The starting design was a 117-residue nanobody set against the ribonuclease VapC from Actinomycetes.

Target sequence: MIILDTNVISELMRGGSAEITRWLASVRGDDLHTTVITRAEIGYGIARLPDGRRRDQLRGRARTVFAQIADRTLSLDVAAADRYGELVAARERSGRPISAPGAQIASIAFVHGATVATRNTADFADCGVDVVNPFAA

Starting nanobody: QVQLQESGGGLVQAGGSLRLSCAASGSTSKFLGMGWYRQAPGKQRELVAVIFLGIPNYADSVKGRFTISRDNAKNTVYLQMDSLRPEDTAVYYCNALSLGGSRSNYWGQGTQVTVSS

Predicted starting complex, target first:
């Protein structure tokens, strides 16, 4: 199970890169997941853009991506919510605070035993989850 | 079931041109991207070019020489290969990418491109 972080989904919406395309060719489609947290962040990022062709294109691309992964879009359930407090507190104690959306994604990944795919592997360090950077190829 | 069929390979002199085609059949509403990989003898398969959500990306070794295009109505991707070099000699494989279903990608059987000095 692999959870695509918000920055990975954002890159796909921009048409990807050679690196992310190679990485997608190396993984199973049914392993690929995202979260309602990422869906919310992408929706906000598009909604705040000015009216115009660029916003409309990004909205259409987001709909296409999310429609393909809808059955594998994970929620912040009670188990993930119970993990969240310990995760955030541990990162604060170590002087490496984590954002609320990042902590929610990490908590979902933890309770599913999932790997987080992200451009910024340091954002998920010491969250009790495996991390991969699809862009480092 | 999805099937990818390549055509357009062959033998050409250095500096020449070829146009590869790949037609997809079956469910194509699940493809976010289509493109081309190549494999030379004794080497690993490498990305050549891809169109993902309508945006082309190229390997550095082919930028400015190769052009990828896609006809969504025909579910066909094309690779125009110009200024061919002996180093471009390989089997070229069509690839289609999806986030849906049990497979993230689909492969054609390949077409041989040979560039002679």
């Amino acid at each position: 199970m692999i959870i695509l972080d918000t920055n990975v989904i954002s890159e796909l919406m921009r048409g990807g890169s050679a690196e992310i395309t190679r990485w997608l060719a190396s993984v199973r489609g049914d392993d690929l997941h995202t979260t309602v947290i990422t869906r919310a962040e992408i929706g906000y990022g598009i909604a705040r853009l000015p009216d115009g062709r660029r916003r409309d294109q990004l909205r259409g691309r987001a709909r296409t991506v999310f429609a393909q992964i809808a059955d594998r879009t994970l929620s912040l359930d009670v188990a993930a919510a119970d993990r969240y407090g310990e995760l955030v507190a541990a990162r604060e104690r170590s002087g490496r605070p984590i954002s609320a959306p990042g902590a929610q994604i990490a908590s979902i990944a933890f309770v599913h035993g999932a790997t987080v795919a992200t451009r910024n592997t340091a954002d998920f360090a010491d969250c009790g989850v495996d991390v991969v950077n699809p862009f480092a190829a | 079931q999805v099937q990818l069929q390549e055509s357009g390979g062959g033998l050409v002199q250095a500096g020449g041109s070829l146009r590869l085609s790949c037609a997809a059949s079956g469910s194509t509403s699940k493809f976010l991207g289509m493109g081309w990989y190549r494999q030379a003898p004794g080497k690993q398969r490498e990305l050549v070019a891809v169109i993902f959500l309508g945006i082309p990306n190229y390997a550095d070794s082919v930028k400015g020489r190769f052009t990828i295009s896609r006809d969504n109505a025909k579910n066909t991707v094309y690779l125009q290969m110009d200024s061919l070099r002996p180093e471009d000699t390989a089997v070229y494989y069509c690839n289609a990418l999806s986030l849906g279903g049990s497979r993230s990608n689909y492969w054609g059987q390949g077409t041989q491109v040979t560039v002679s000095s």

Residues are numbered sequentially along each chain, without an antibody numbering scheme. All structures and outcomes here were computed by a structural model and remain unverified by experiment.

In CDR2, the binder's Val50, Phe52, Leu53, Ile55 and Asn57 gathered around target residues Leu12 to Thr21 and reached Arg61. In CDR3, Leu97 rested on the target's Thr21 and Ala25, while its neighbours hydrogen-bonded to Gln68, Arg72 and the backbone between Leu24 and Asp30. CDR1 also met the target's Gln68, and framework Leu47 lay on its Ala18. Each candidate was compared with the reference, the best design up to that point.

## Candidate 1: positions 98 and 103

Ser98Thr + Arg103Glu scored above the starting design and became the reference. The binder's Thr98 only grazed the target's Gln68, to which serine had hydrogen-bonded, and Glu103 lost arginine's faint contact with Gly29. Elsewhere, the binder's Phe52 settled against Thr21. These contacts did not clearly explain the gain, and neither substitution could be credited alone.

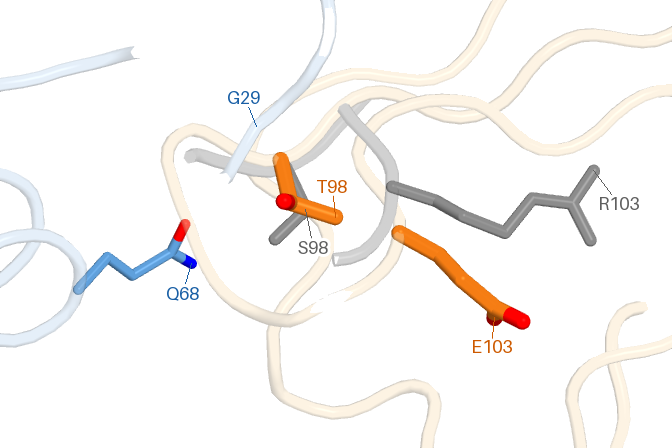
Ser98Thr + Arg103Glu near target Gly29 and Gln68, with old side chains in gray, new ones in orange and target residues in blue. Each close-up shows one of several predicted models, with close polar atoms joined by dashes; the description keeps to bonds found in a majority of the models.

## Candidate 2: position 97

Leu97Asp scored far below the reference. The CDR3 leucine had covered the target's Thr21, Leu24 and Ala25, and with aspartate the model found no reliable placement for the binder. Burying a carboxylate against this largely nonpolar helix face would probably cost hydration with little in return.

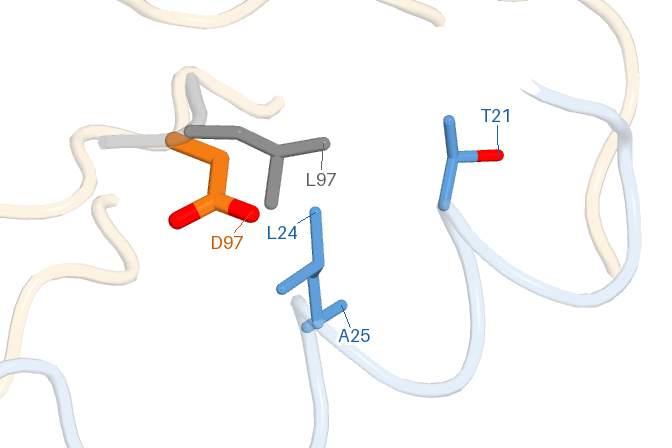
Leu97Asp overlaid on the earlier design's pose, with target Thr21, Leu24 and Ala25.

## Candidate 3: positions 100 and 104

With Gly100Ser + Ser104Gly, the design scored below the reference. The binder's Ser104 had bonded to the backbone of target Val27 and Gly29 and leaned on Arg28, whereas glycine made only a backbone bond to Gly29. Ser100 found no lasting partner. The binder also shifted, pulling CDR1 off Gln68 and Leu47 off Ala18, which may have mattered more than either local change.

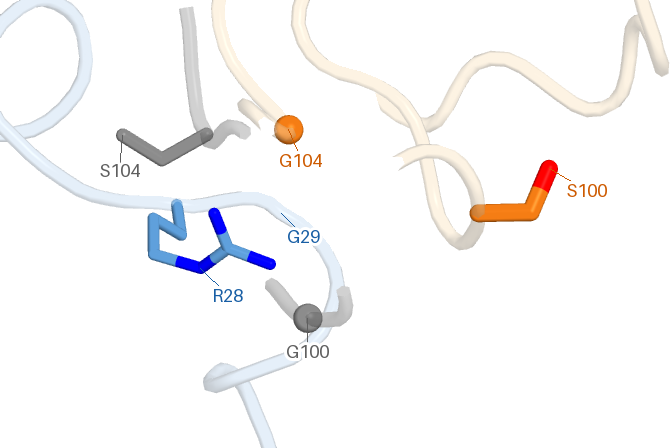
Ser104Gly + Gly100Ser with target Arg28 and Gly29, the old binder overlaid on the new pose.

## Candidate 4: position 97

Leu97Ala scored far below the reference. Alanine kept none of leucine's contacts with the target's Thr21, Leu24 and Ala25, and in CDR2, Phe52 left Thr21 and Asn57 left Ser17. Since alanine brings no charge, the position seemed to need nonpolar bulk that could reach the helix.

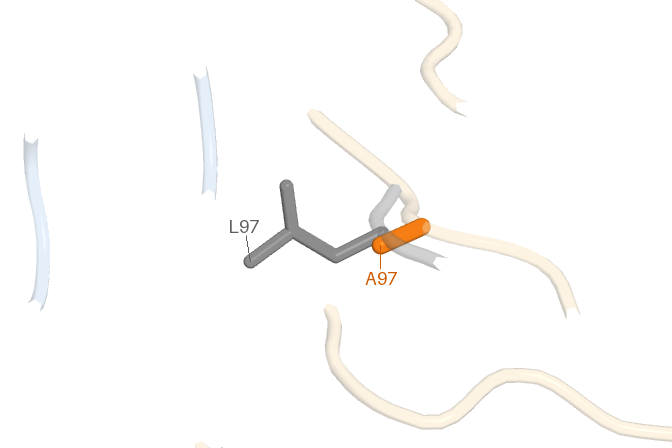
Leu97Ala, with the old binder overlaid on the new pose and no target residue close enough to draw.

## Candidate 5: position 52

The Phe52Tyr candidate scored below the reference. The binder's ring still lay on target Leu12 and Gly15 but no longer on Thr21 or Leu24, and a regained bond from Thr98 to Gln68 did not compensate. The added hydroxyl probably fitted poorly in this nonpolar niche.

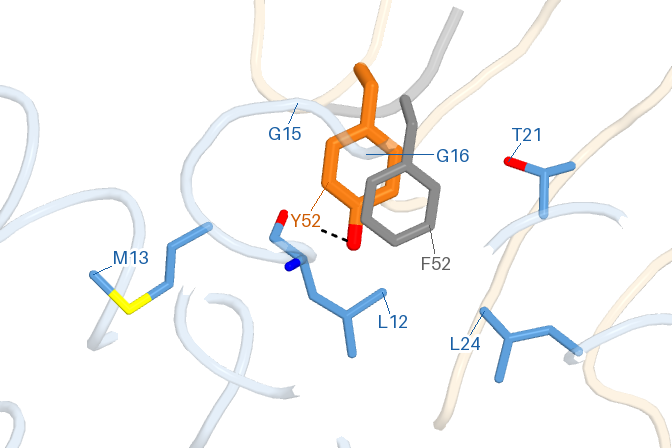
Phe52Tyr among target Leu12, Met13, Gly15, Gly16, Thr21 and Leu24.

## Candidate 6: position 105

Asn105Phe also scored below the reference. Phenylalanine kept the packing on the target's Ala25 but could not reproduce asparagine's hydrogen bonds to the backbone of Leu24 and Ala25. The binder's Val50 and Phe52 lost contact with the same helix. Exposed backbone near a helix end likely suited an amide better than a ring.

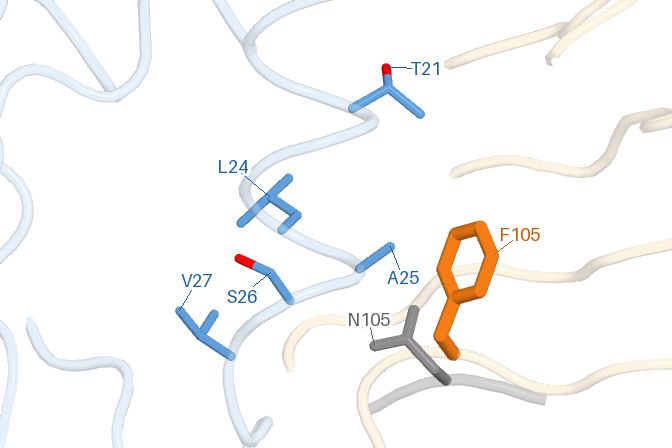
Asn105Phe beside target Thr21, Leu24, Ala25, Ser26 and Val27.

## Candidate 7: positions 50 and 102

Val50Ile + Ser102Gly produced a design that scored below the reference. Although larger than valine, the binder's Ile50 made only marginal contact with target Thr21, and residue 102 stayed at the fringe near Asp30. The binder moved, again giving up the CDR1 contacts with Gln68 and that of Leu47 with Ala18. Either substitution could have caused the shift.

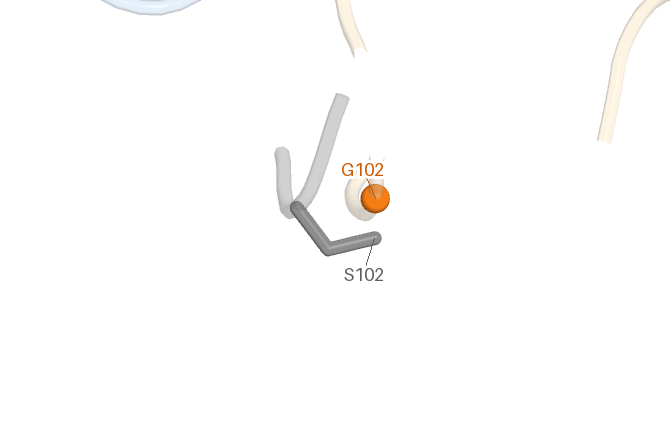
Ser102Gly, with the old binder overlaid on the new pose and no target residue within drawing range.

## Candidate 8: positions 55, 57, 100 and 101

Ile55Asn + Asn57Gln + Gly100Ser + Gly101Lys scored above the reference, and all four were carried forward. The binder's Asn55 gave up isoleucine's packing on target Arg61 but hydrogen-bonded to the Gly15 backbone. Gln57 kept the earlier contacts with Gly15 and Ser17 and, with its longer reach, also bonded to the backbone of Gly16 and Ala18 and to Thr21. The binder's Leu53 gained a backbone bond to Arg61, while Ser100 and Lys101 only brushed the target.

The CDR2 amides were the likeliest source of the gain, since a glycine-rich loop leaves its backbone open to polar partners, but this candidate isolated no single change.

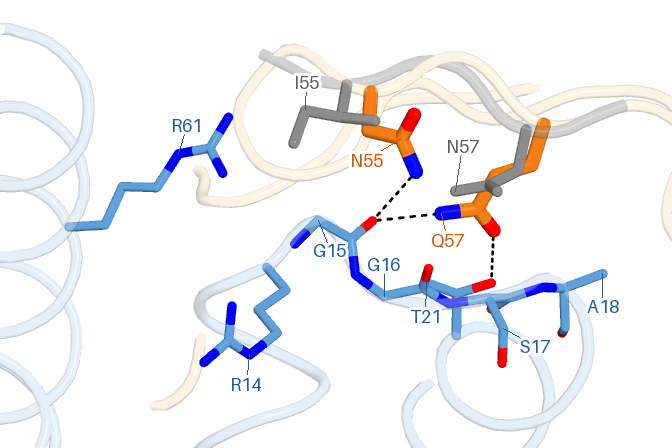
Asn57Gln + Ile55Asn with target Arg14, Gly15, Gly16, Ser17, Ala18, Thr21 and Arg61.

## Candidate 9: position 97

Leu97Phe scored above the reference and replaced it. The ring exchanged leucine's contacts with target Thr21 and Ala25 for one with the target's Leu32, while staying on Leu24. The binder's Leu99 joined it on that Leu32, and framework Tyr37 and Leu47 gained contacts with Ala25 and Arg22. The fuller hydrophobic cluster apparently outweighed the loss of backbone-directed bonds from the binder's Ser104 and Asn105.

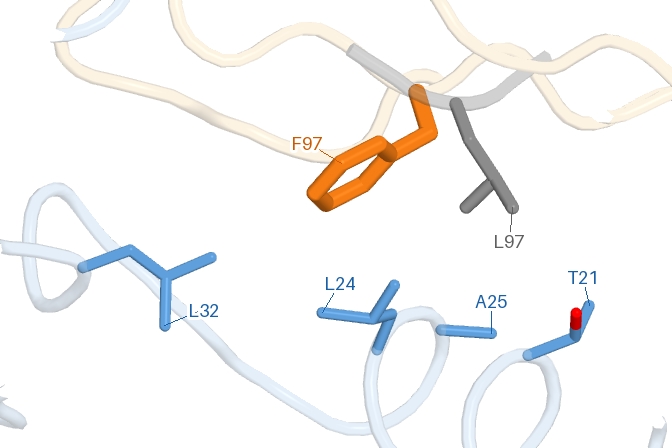
Leu97Phe with target Thr21, Leu24, Ala25 and Leu32.

## Candidate 10: positions 52, 98, 99 and 104

The combination Phe52Tyr + Thr98Gln + Leu99Val + Ser104Ala scored far below the reference. The binder's Tyr52 left target Leu12, Gly15 and Leu24 for Thr21, and Gln98 lost threonine's bond to Gln68. Val99 kept its backbone bonds but fell short of the target's Leu32, while Ala104 gained packing on Arg28. Tyrosine had already been unfavourable alone, and the other losses may have added to its cost.

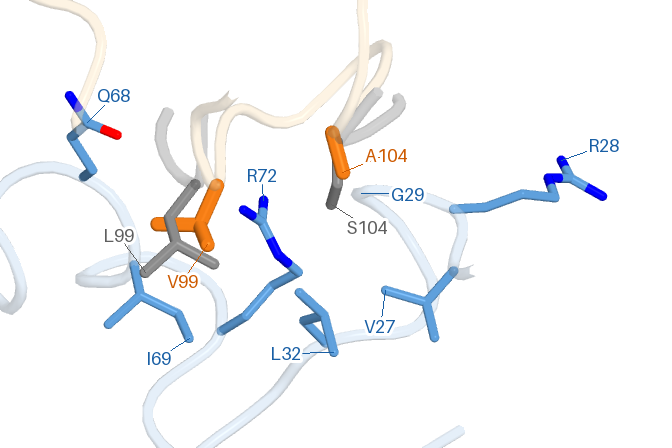
Leu99Val + Ser104Ala with target Val27, Arg28, Gly29, Leu32, Gln68, Ile69 and Arg72.

## Candidate 11: position 104

On its own, Ser104Gly scored above the reference and was kept. By now the serine only skimmed the target's Gly29 and Leu32, so there was little to lose. With glycine, the binder's Ser102 and Glu103 formed backbone bonds to Gly29, although Tyr37 left Ala25 and Lys101 lost a backbone bond to Arg72. Glycine's flexibility may have let the loop settle closer. In candidate 3, the same substitution had come with a second change and removed a serine that was still hydrogen-bonded.

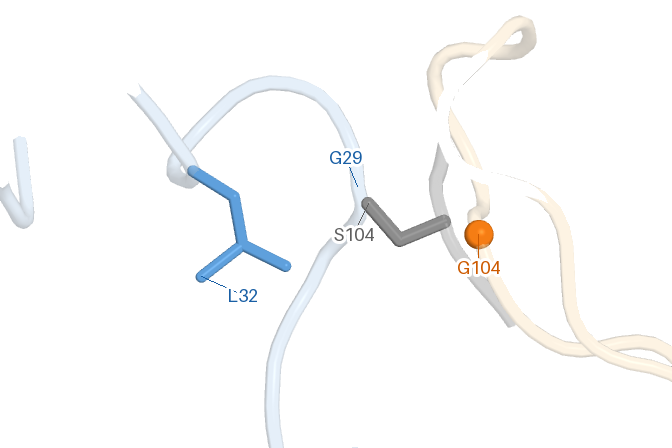
Ser104Gly near target Gly29 and Leu32.

## Candidate 12: positions 52, 98, 99 and 104

Phe52Ile + Thr98Ile + Leu99Gln + Gly104Ser scored far below the reference, and no dependable pose emerged. The set removed the binder's ring from target Leu12 and Leu24, took away the hydroxyl that bonded to Gln68, and made polar a residue that had lain on the target's Leu32 and Ile69. It also undid the preceding gain. The blame could not be divided among them.

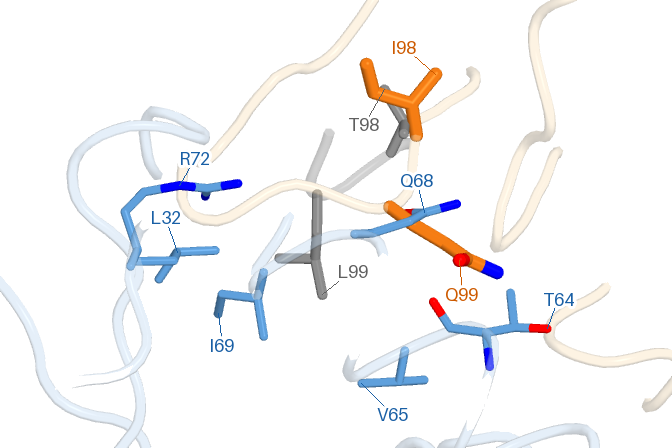
Leu99Gln + Thr98Ile overlaid on the earlier design's pose, with target Leu32, Thr64, Val65, Gln68, Ile69 and Arg72.

## Candidate 13: position 52

Phe52Val, made alone, scored far below the reference. Valine reached the target's Gly15 but neither Leu12 nor Leu24. The binder's Gln57 also lost its bond to Thr21, and Phe97 and Leu99 came off the target's Leu32. Together with the tyrosine result, this suggested a niche that needed a large, wholly nonpolar side chain.

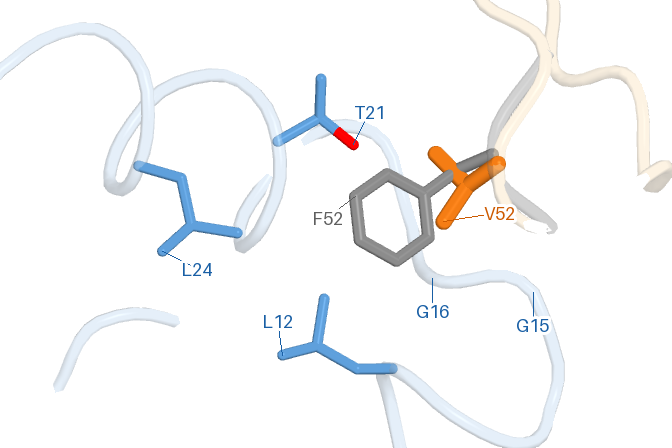
Phe52Val with target Leu12, Gly15, Gly16, Thr21 and Leu24.

## Candidate 14: positions 55, 57, 97 and 103

With Asn55Leu + Gln57Phe + Phe97Tyr + Glu103Asp, the candidate scored far below the reference. The CDR2 hydrogen bonds to the target's Gly15 loop vanished as Leu55 moved onto Arg61, Thr64 and Val65, and Phe57 onto Leu12, Gly15, Ile20 and Leu24. The binder's Tyr97 hardly reached Leu24, and Asp103 lost the backbone bond to Gly29. The new nonpolar contacts came in a displaced pose, with CDR1 off Gln68, and evidently did not replace what was lost.

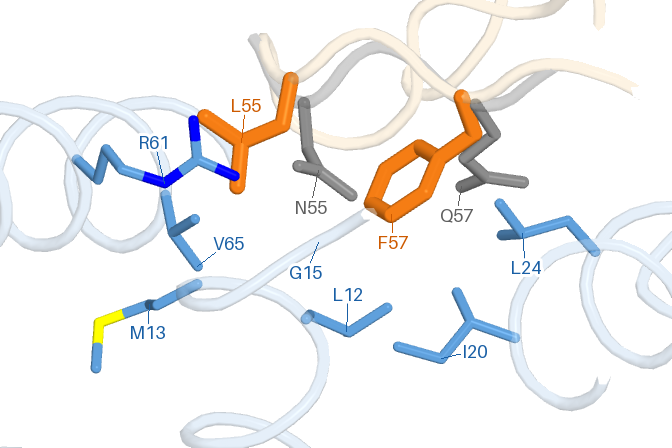
Gln57Phe + Asn55Leu with target Leu12, Met13, Gly15, Ile20, Leu24, Arg61 and Val65, the old binder overlaid on the new pose.

## Candidate 15: position 55

Asn55Ile, which restored the starting residue, scored far below the reference. Isoleucine could not bond to the target's Gly15 backbone and lay on Arg61 and Val65 instead. The binder shifted, losing the CDR1 contacts with Gln68 and that of Leu47 with Ala18. This isolated the value of Asn55, which in this background seemed to hold the binder in register.

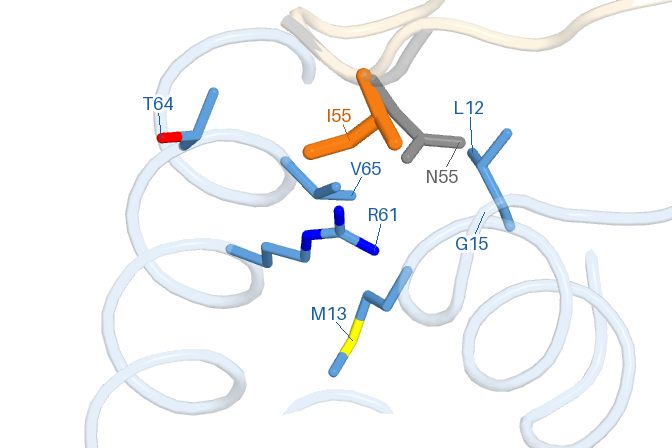
Asn55Ile with target Leu12, Met13, Gly15, Arg61, Thr64 and Val65, the old binder overlaid on the new pose.

## Candidate 16: positions 30, 32, 97 and 102

Lys30Tyr + Leu32Phe + Phe97Leu + Ser102Thr scored far below the reference. The binder's Tyr30 added packing on target Thr64, but its Phe32 lost Val65, and Leu97 exchanged the target's Leu32 for Ala25. Thr102 kept none of serine's backbone bonds to Gly29 and Asp30, and hydrogen bonds from Asn55 and Gln57 were lost too. Only the leucine had been compared alone, scoring below phenylalanine, so the others' shares remained unknown.

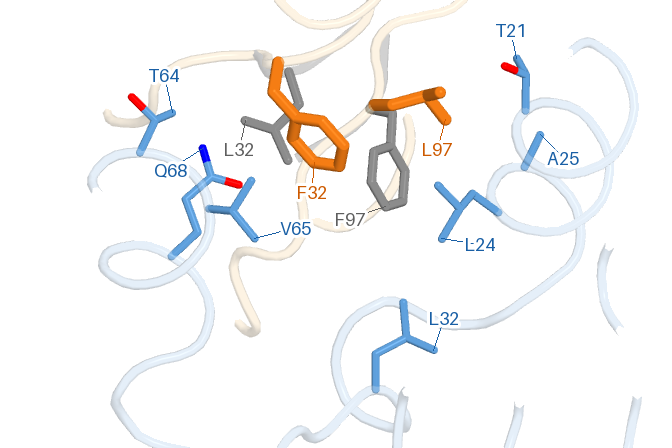
Leu32Phe + Phe97Leu with target Thr21, Leu24, Ala25, Leu32, Thr64, Val65 and Gln68.

## What the target favoured

The best design was candidate 11, which scored far above the start and had a confidently predicted interface. It carried Ile55Asn + Asn57Gln + Leu97Phe + Ser98Thr + Gly100Ser + Gly101Lys + Arg103Glu + Ser104Gly.

Final nanobody: QVQLQESGGGLVQAGGSLRLSCAASGSTSKFLGMGWYRQAPGKQRELVAVIFLGNPQYADSVKGRFTISRDNAKNTVYLQMDSLRPEDTAVYYCNAFTLSKSEGNYWGQGTQVTVSS

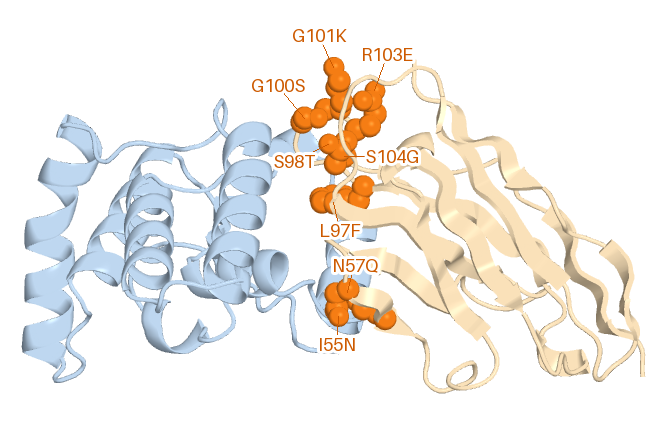
The whole final complex, with the target in pale blue, the binder in pale orange and side chains that differ from the start as orange spheres.

The predictions favoured a hydrophobic centre, with the binder's Phe52 on target Leu12 and Leu24 and its Phe97 on target Leu24 and Leu32. Leu99 extended this patch to Ile69, though it was never varied alone.

Around that centre, they favoured partners for exposed target backbone: the binder's Asn55 and, less certainly, Gln57 at the Gly15 loop, and Asn105 near Leu24. Glycine at binder position 104 helped once Phe97 was present, apparently letting CDR3 pair with Gly29. Contacts from CDR1 and Thr98 to the target's Gln68 completed the pose.

The predictions argued against shrinking binder position 52 or 97, adding a hydroxyl at 52 or a negative charge at 97, and replacing the amides at 55 or 105 with hydrophobic groups. Every shift that drew the binder's Lys30 and Leu32 off Gln68 scored below the reference, whatever new packing it brought.